Researcher: The target is a CENP-V/GFA domain-containing protein from Halieaceae.

Target sequence: MSTGLTGSCQCGAITLTVAVPPLLTYACFCNSCQKRTGSAFSMGLIVPTEALEVAGELTSWSRQSDKGTTNTRYSCADCGNIIYGVDDSGMGLAKLQAGLLEDTSEVEPEVYLFARSKQPWVSLPHNARPFDTQPKDPMEMLAAAQAYREAQ

Starting minibinder: QKKLSKKERKIRLIVALKLYLMEFFYLNGMSEKGKEITAKLIEKIKNADFDDESDDDIVDLDIEYTKDGKKITKKIRLIFDNKTNEAKVIELEN

Predicted structure:
Amino acid sequence: MSTGLTGSCQCGAITLTVAVPPLLTYACFCNSCQKRTGSAFSMGLIVPTEALEVAGELTSWSRQSDKGTTNTRYSCADCGNIIYGVDDSGMGLAKLQAGLLEDTSEVEPEVYLFARSKQPWVSLPHNARPFDTQPKDPMEMLAAAQAYREAQ
Amino acid sequence: QKKLSKKERKIRLIVALKLYLMEFFYLNGMSEKGKEITAKLIEKIKNADFDDESDDDIVDLDIEYTKDGKKITKKIRLIFDNKTNEAKVIELEN
């Protein structure tokens, strides 16, 4: 039995495990994330693809970003629940939907992205240090997550 | 402390490598060019044979790249400590 995080899609046909702690948990307020989730923001876990095991039938949808990278998301073939996304930028990091966890209380957002697009009725934790969009250096996201954890 | 499976230990080494390479590529101005290098090094970890009688799993890797027209090799050592279940990266001298 895994000692890491576990989850499933809404219908239960997809199951997943994460073998290591996520690199970080984020909330993204950009307009694309609002459309994709049908919500005010998306909440995701950054997980190395090697640590993510997914069982069950998936479908995929791909698009090209403005920078020319291919972004692919995987969904349950039965119920359509979005499971995770990846891009071909080279680091092999999955964006796993946080709501899939069997115990969603095990995570909370540590990094807040695209705060310029946040709805005004959403309040952030007192110690949050949101990005207006996103940092140029991905190491800044990791540093922000660490700072959030240390302030707890 | 329960000994992790070989698969889990390899995953922990891959994570440590990815974190190291993210910083390494950023500091050396290679953030967009590191994809192929990362993939090759991960495959070496996946194919590594671990000594069942050692307290540590060790994988030595060469990061080979070109900077300013010159071929450079950076040598690193990945170590998984089976007693602590911790992975680390050490830079080696040539």

All structures and outcomes here come from computation, with nothing measured by experiment.

Does V15->S + I42->V make this a better or a worse binder?

Modeller: A better binder, as predicted, and it becomes the parent, the design that further changes build on. In binder helix 1, V15 rests against target P48, whereas serine meets target V20. Position 42, in helix 2, only grazes target E50 either way. Binder R12 gains a hydrogen bond to the backbone of target A19, binder S31 gains one to target D137, and binder Y26 reaches target M139. Smaller side chains may let the helices settle differently, but neither change can be credited alone.

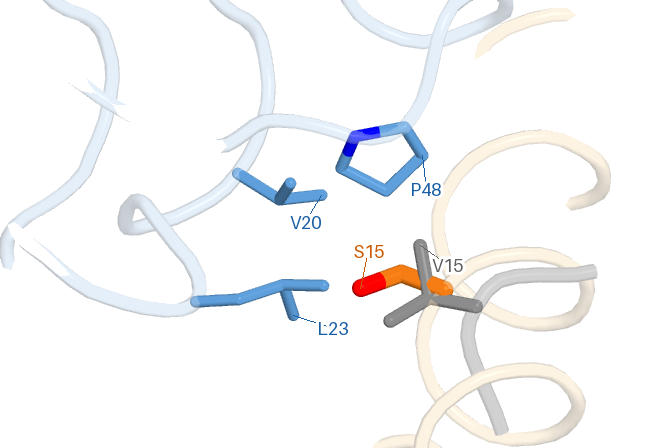
V15->S, with the old side chain in gray, the new one in orange, and target V20, L23 and P48 in blue. Throughout, dashed lines are the polar contacts of just the one model drawn; the text counts only contacts that most of the models share.

Researcher: After L19->E, how well does it bind?

Modeller: Better than before, by prediction, so E19 is carried forward. The helix 1 leucine touches target L23 and L142, while glutamate keeps only L23. A charged tip might suit a partly exposed site, but the contacts don't explain the gain.

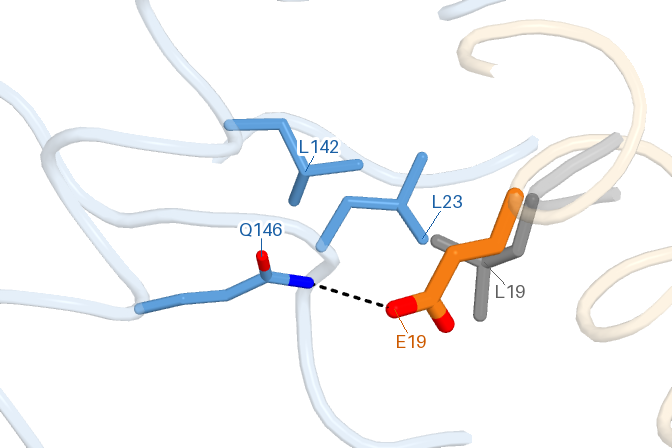
L19->E beside target L23, L142 and Q146.

Researcher: What does T38->L do to target engagement?

Modeller: Much weaker engagement is expected, so T38 stays. Both side chains reach from helix 2 to target M91. With leucine, binder S31 loses its hydrogen bond to target D137, and binder K35 loses its packing and backbone hydrogen bond with target D88. The added bulk may push helix 2 out of position.

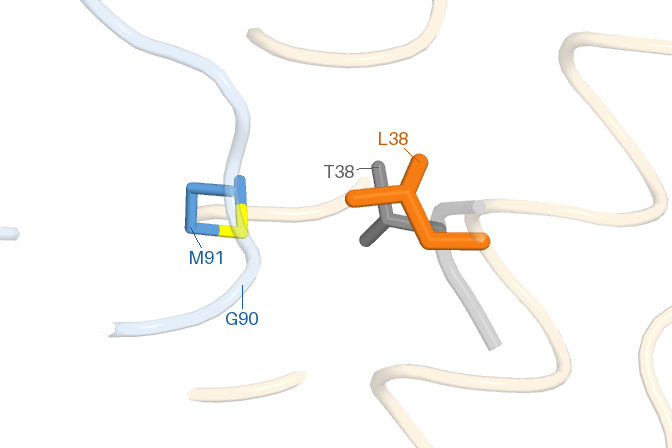
T38->L beside target G90 and M91.

Researcher: Where does E91->N belong: stronger binder, weaker binder or no change?

Modeller: No change is predicted, and the parent stands. Binder position 91, in strand 3, makes no lasting target contact with either side chain. A salt bridge appears between binder E32 and target K67, without evident benefit.

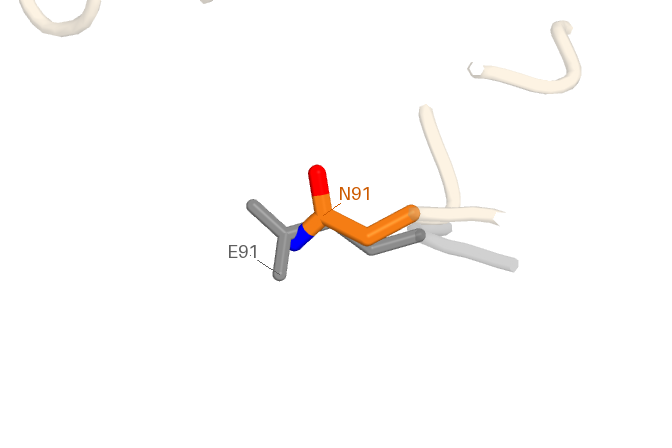
E91->N, with no target residue near enough to draw.

Researcher: Is the binder better or worse with M22->F?

Modeller: Far worse in the prediction, so M22 remains. This helix 1 methionine nestles against target P138, M139 and L142, and phenylalanine gives up M139. Binder Y26 picks up target P138, but binder S31 and T38 lose target D137 and M91, respectively. A flexible chain probably fits this hydrophobic patch better than a rigid ring.

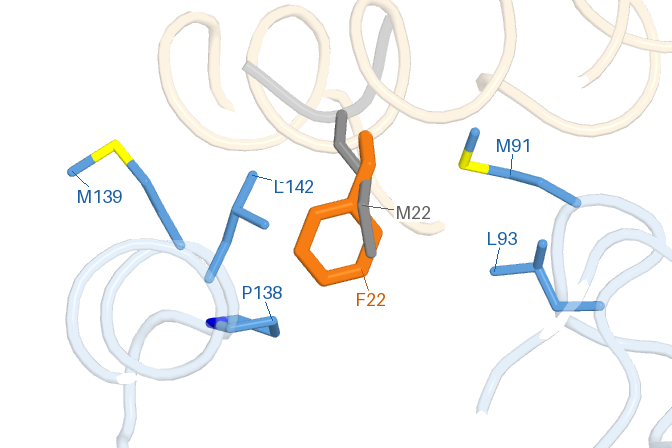
M22->F among target M91, L93, P138, M139 and L142.

Researcher: How well does it bind after I14->M?

Modeller: Less well, as modelled, and the change is dropped. Both residues lie against target E50 from helix 1, so the contacts leave the decline unexplained.

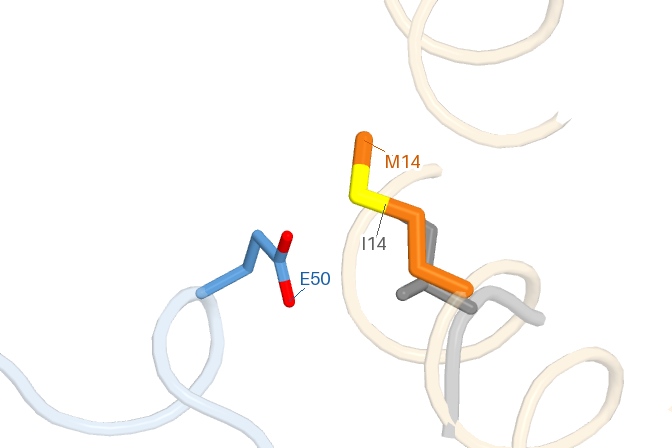
I14->M beside target E50.

Researcher: Predict the consequence of R12->H for target engagement.

Modeller: Stronger engagement is predicted, making this the new parent. Histidine keeps the arginine's contact from helix 1 to target V20 but loses the hydrogen bond to the backbone of target A19. That bond seems dispensable. A compact, mostly neutral ring may suit the valine better, though no new contact accounts for the gain.

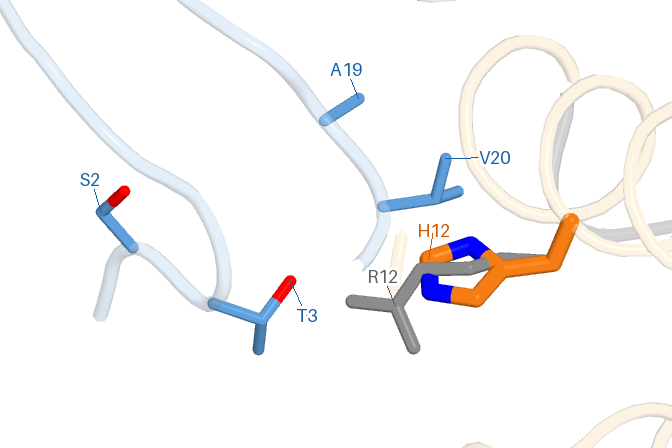
R12->H near target S2, T3, A19 and V20.

Researcher: On this parent, does T38->L give a stronger binder, a weaker one or no change?

Modeller: A weaker one, by computation, so threonine is retained. Leucine again preserves the contact with target M91, but binder L21 loses its own, while binder K35 gains target G90. This suggests crowding around the target methionine.

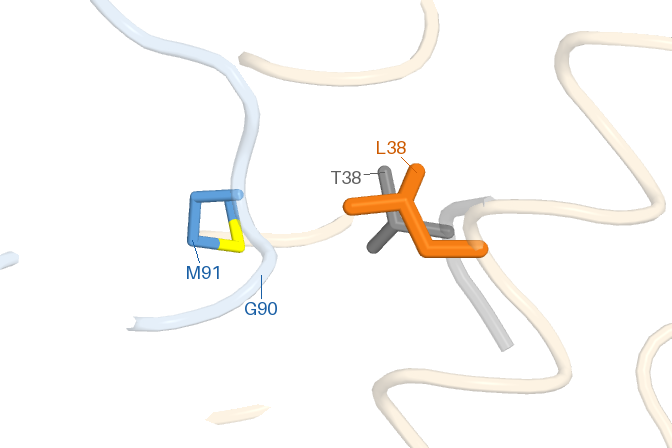
T38->L with target G90 and M91.

Researcher: Does L21->F make a better or a worse binder?

Modeller: A worse binder is predicted, and L21 stays. The helix 1 leucine sits against target M91, which phenylalanine only brushes. Binder K18 also stops packing against that methionine, and binder M22 loses target P138. The ring is hydrophobic too, but its shape seems to disturb its neighbours.

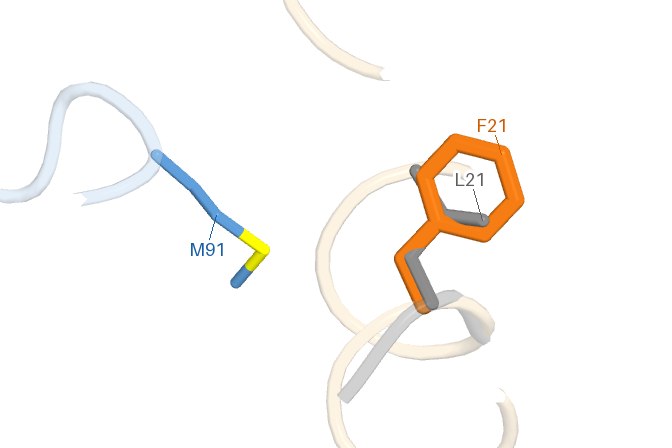
L21->F beside target M91.

Researcher: After E23->L, how well does it bind?

Modeller: Far less well, according to the prediction, so the parent keeps E23. Either side chain reaches target M139 from helix 1, but with leucine, binder L21 loses target M91 and binder S31 loses its hydrogen bond to target D137. Leucine looks a natural partner for methionine, yet it may shift the binder at the expense of other contacts.

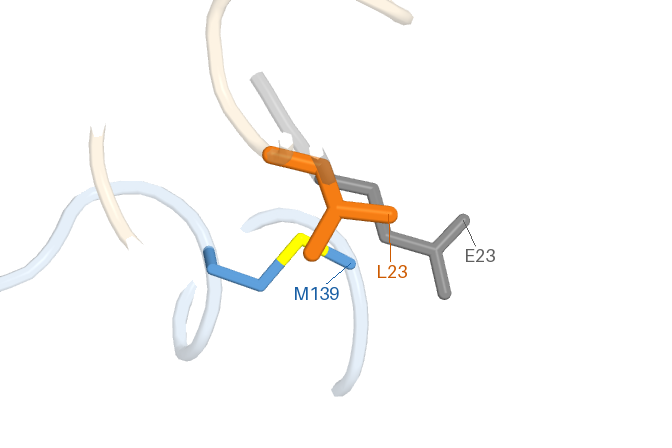
E23->L beside target M139.

Researcher: How does G34->L affect engagement?

Modeller: Computed engagement is much weaker, and glycine stays. G34, in helix 2, has no stable target contact. Leucine reaches target M91, but binder L21 and F25 both lose it. Having no side chain, glycine probably leaves the space that lets this methionine reach helix 1.

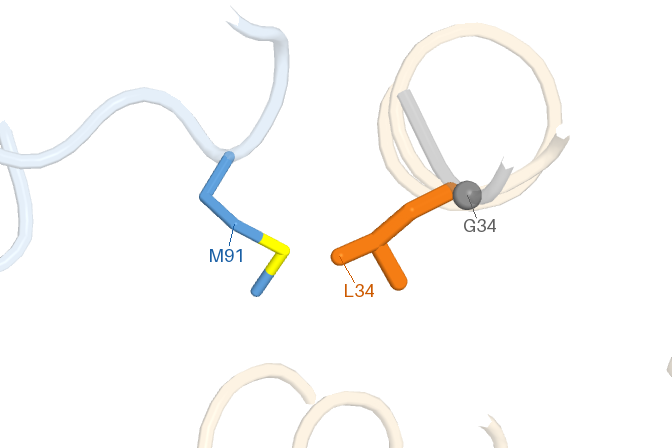
G34->L beside target M91.

Researcher: How would you sort S15->I + K46->G: stronger, weaker or no change?

Modeller: Much weaker in the prediction, and neither change is kept. In the parent, S15 touches target V20, and K46, in helix 2, skims target E50. The variant cannot be placed reliably on the target, so its contacts are unknown. Isoleucine might crowd the interface and glycine might loosen the helix, but this trial cannot separate them.

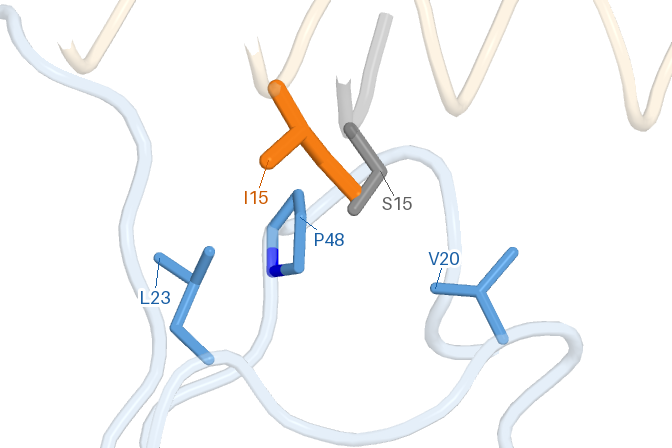
S15->I near target V20, L23 and P48.

Researcher: Is D51->S a better or a worse binder?

Modeller: Neither; predicted binding stays comparable, and the parent is unchanged. This binder loop position has no persistent target contact before or after, which fits its charge mattering little.

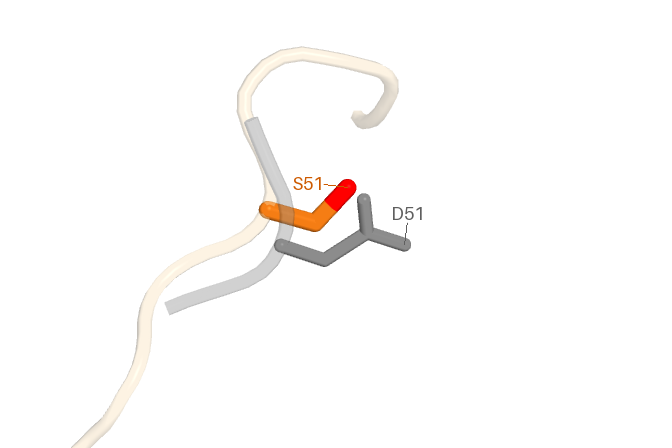
D51->S, with no target residue close enough to show.

Researcher: How well does it bind with K18->Y?

Modeller: It is expected to bind far less well, so K18 remains. From helix 1, lysine forms a salt bridge with target E50, hydrogen bonds to the backbone of target M91 and G92, and packs against M91. Tyrosine keeps the M91 interactions and adds target L23, P48 and L93, but forfeits E50 and G92. Binder I14 also loses target E50, and binder L21 and M22 lose target M91. Binder K46 now pairs with target E50 and binder K35 meets target M91, yet these apparently cannot replace a well-placed charge and the packing around it.

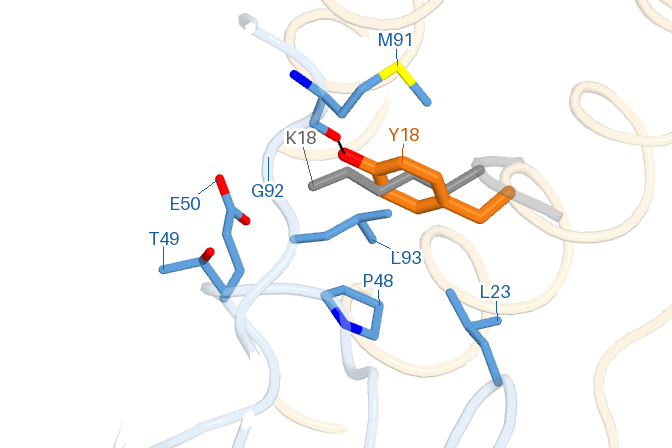
K18->Y among target L23, P48, E50, M91, G92 and L93.

Researcher: What is the consequence of T38->L + A39->Q for engagement?

Modeller: Weaker engagement is predicted, so both are set aside. Binder position 38 still touches target M91, while its helix 2 neighbour, 39, has no steady contact either way. Binder K18 and L21 lose their packing against that methionine. Leucine is the likely cause, since it hurts this parent on its own.

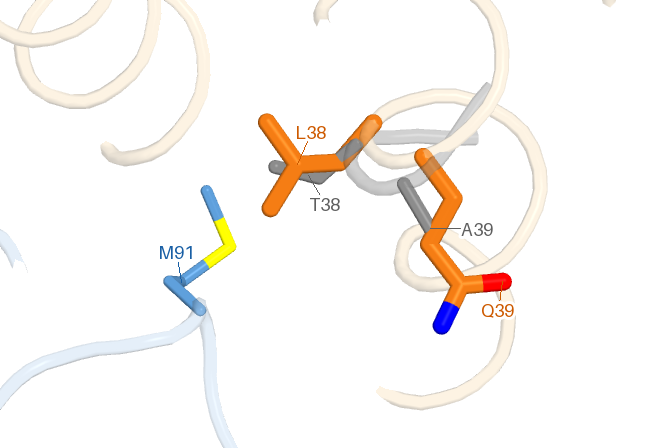
T38->L + A39->Q with target M91.

Researcher: Is Q1->S + E23->L stronger, weaker or unchanged?

Modeller: Weaker, as modelled, and the parent stands. Binder position 1, in a loop, holds no target contact in either form, and position 23 still meets target M139. Binder E19 gains target L23, but binder S31 again loses its bond to target D137. That echoes E23->L alone, although the contacts don't establish why the drop is milder.

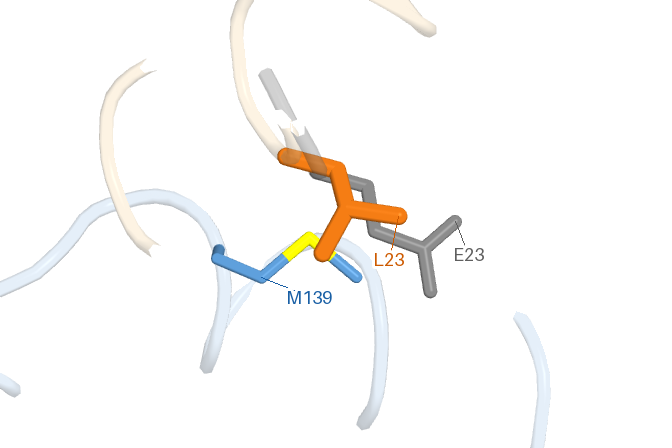
E23->L with target M139.

Researcher: Does A39->Q alone make the binder better or worse?

Modeller: Neither; it is predicted to be comparable and is not adopted. Neither alanine nor glutamine engages the target steadily, which supports blaming leucine when the changes at 38 and 39 come together.

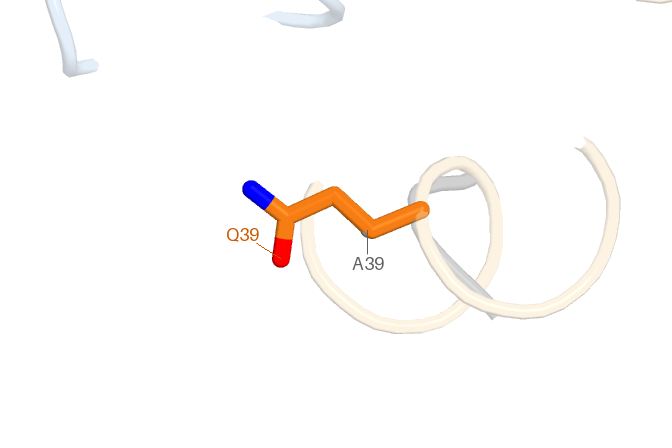
A39->Q, with no target residue within drawing range.

Researcher: Which design is best overall?

Modeller: The one carrying R12->H + V15->S + L19->E + I42->V. It is predicted to bind far better than the start, with a confidently modelled interface.

Final sequence: QKKLSKKERKIHLISALKEYLMEFFYLNGMSEKGKEITAKLVEKIKNADFDDESDDDIVDLDIEYTKDGKKITKKIRLIFDNKTNEAKVIELEN

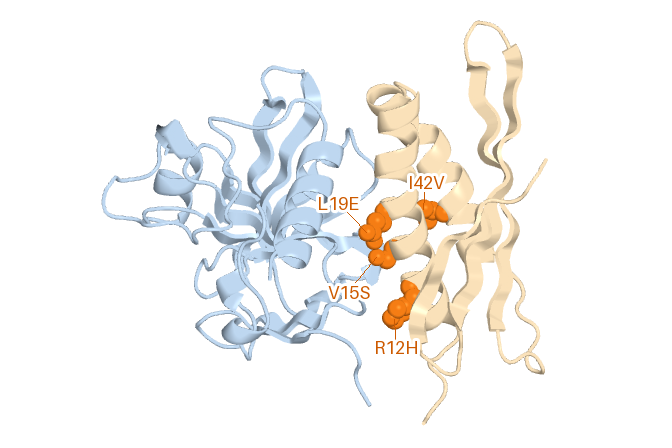
The final complex, with the target pale blue, the binder pale orange and side chains that differ from the start as orange spheres.

Researcher: What does this target want from a binder?

Modeller: The predictions favor a fitted pocket for target M91, lined by binder K18, L21, M22, F25 and T38, with glycine at 34 apparently leaving room. Lysine at 18 also ties target E50 to the backbone of target M91 and G92, while flexible methionine at 22 covers target P138, M139 and L142.

Around that core, the favored design has polar links from binder K7 to target E53, binder S31 to target D137, and binder K35 to the backbone of target D88. Binder I11 and I14 lie against target E50, and binder E23 and Y26 against target M139. Polar side chains can suit hydrophobic neighbours here: the predictions favor histidine at 12, glutamate at 19 and 23, and possibly serine at 15, which is only tested in pairs.

They disfavor extra bulk at binder 21, 34 and 38, aromatic rings at 18 and 22, methionine at 14 and leucine at 23. Changes away from the interface, at binder 39, 51 and 91, make little predicted difference.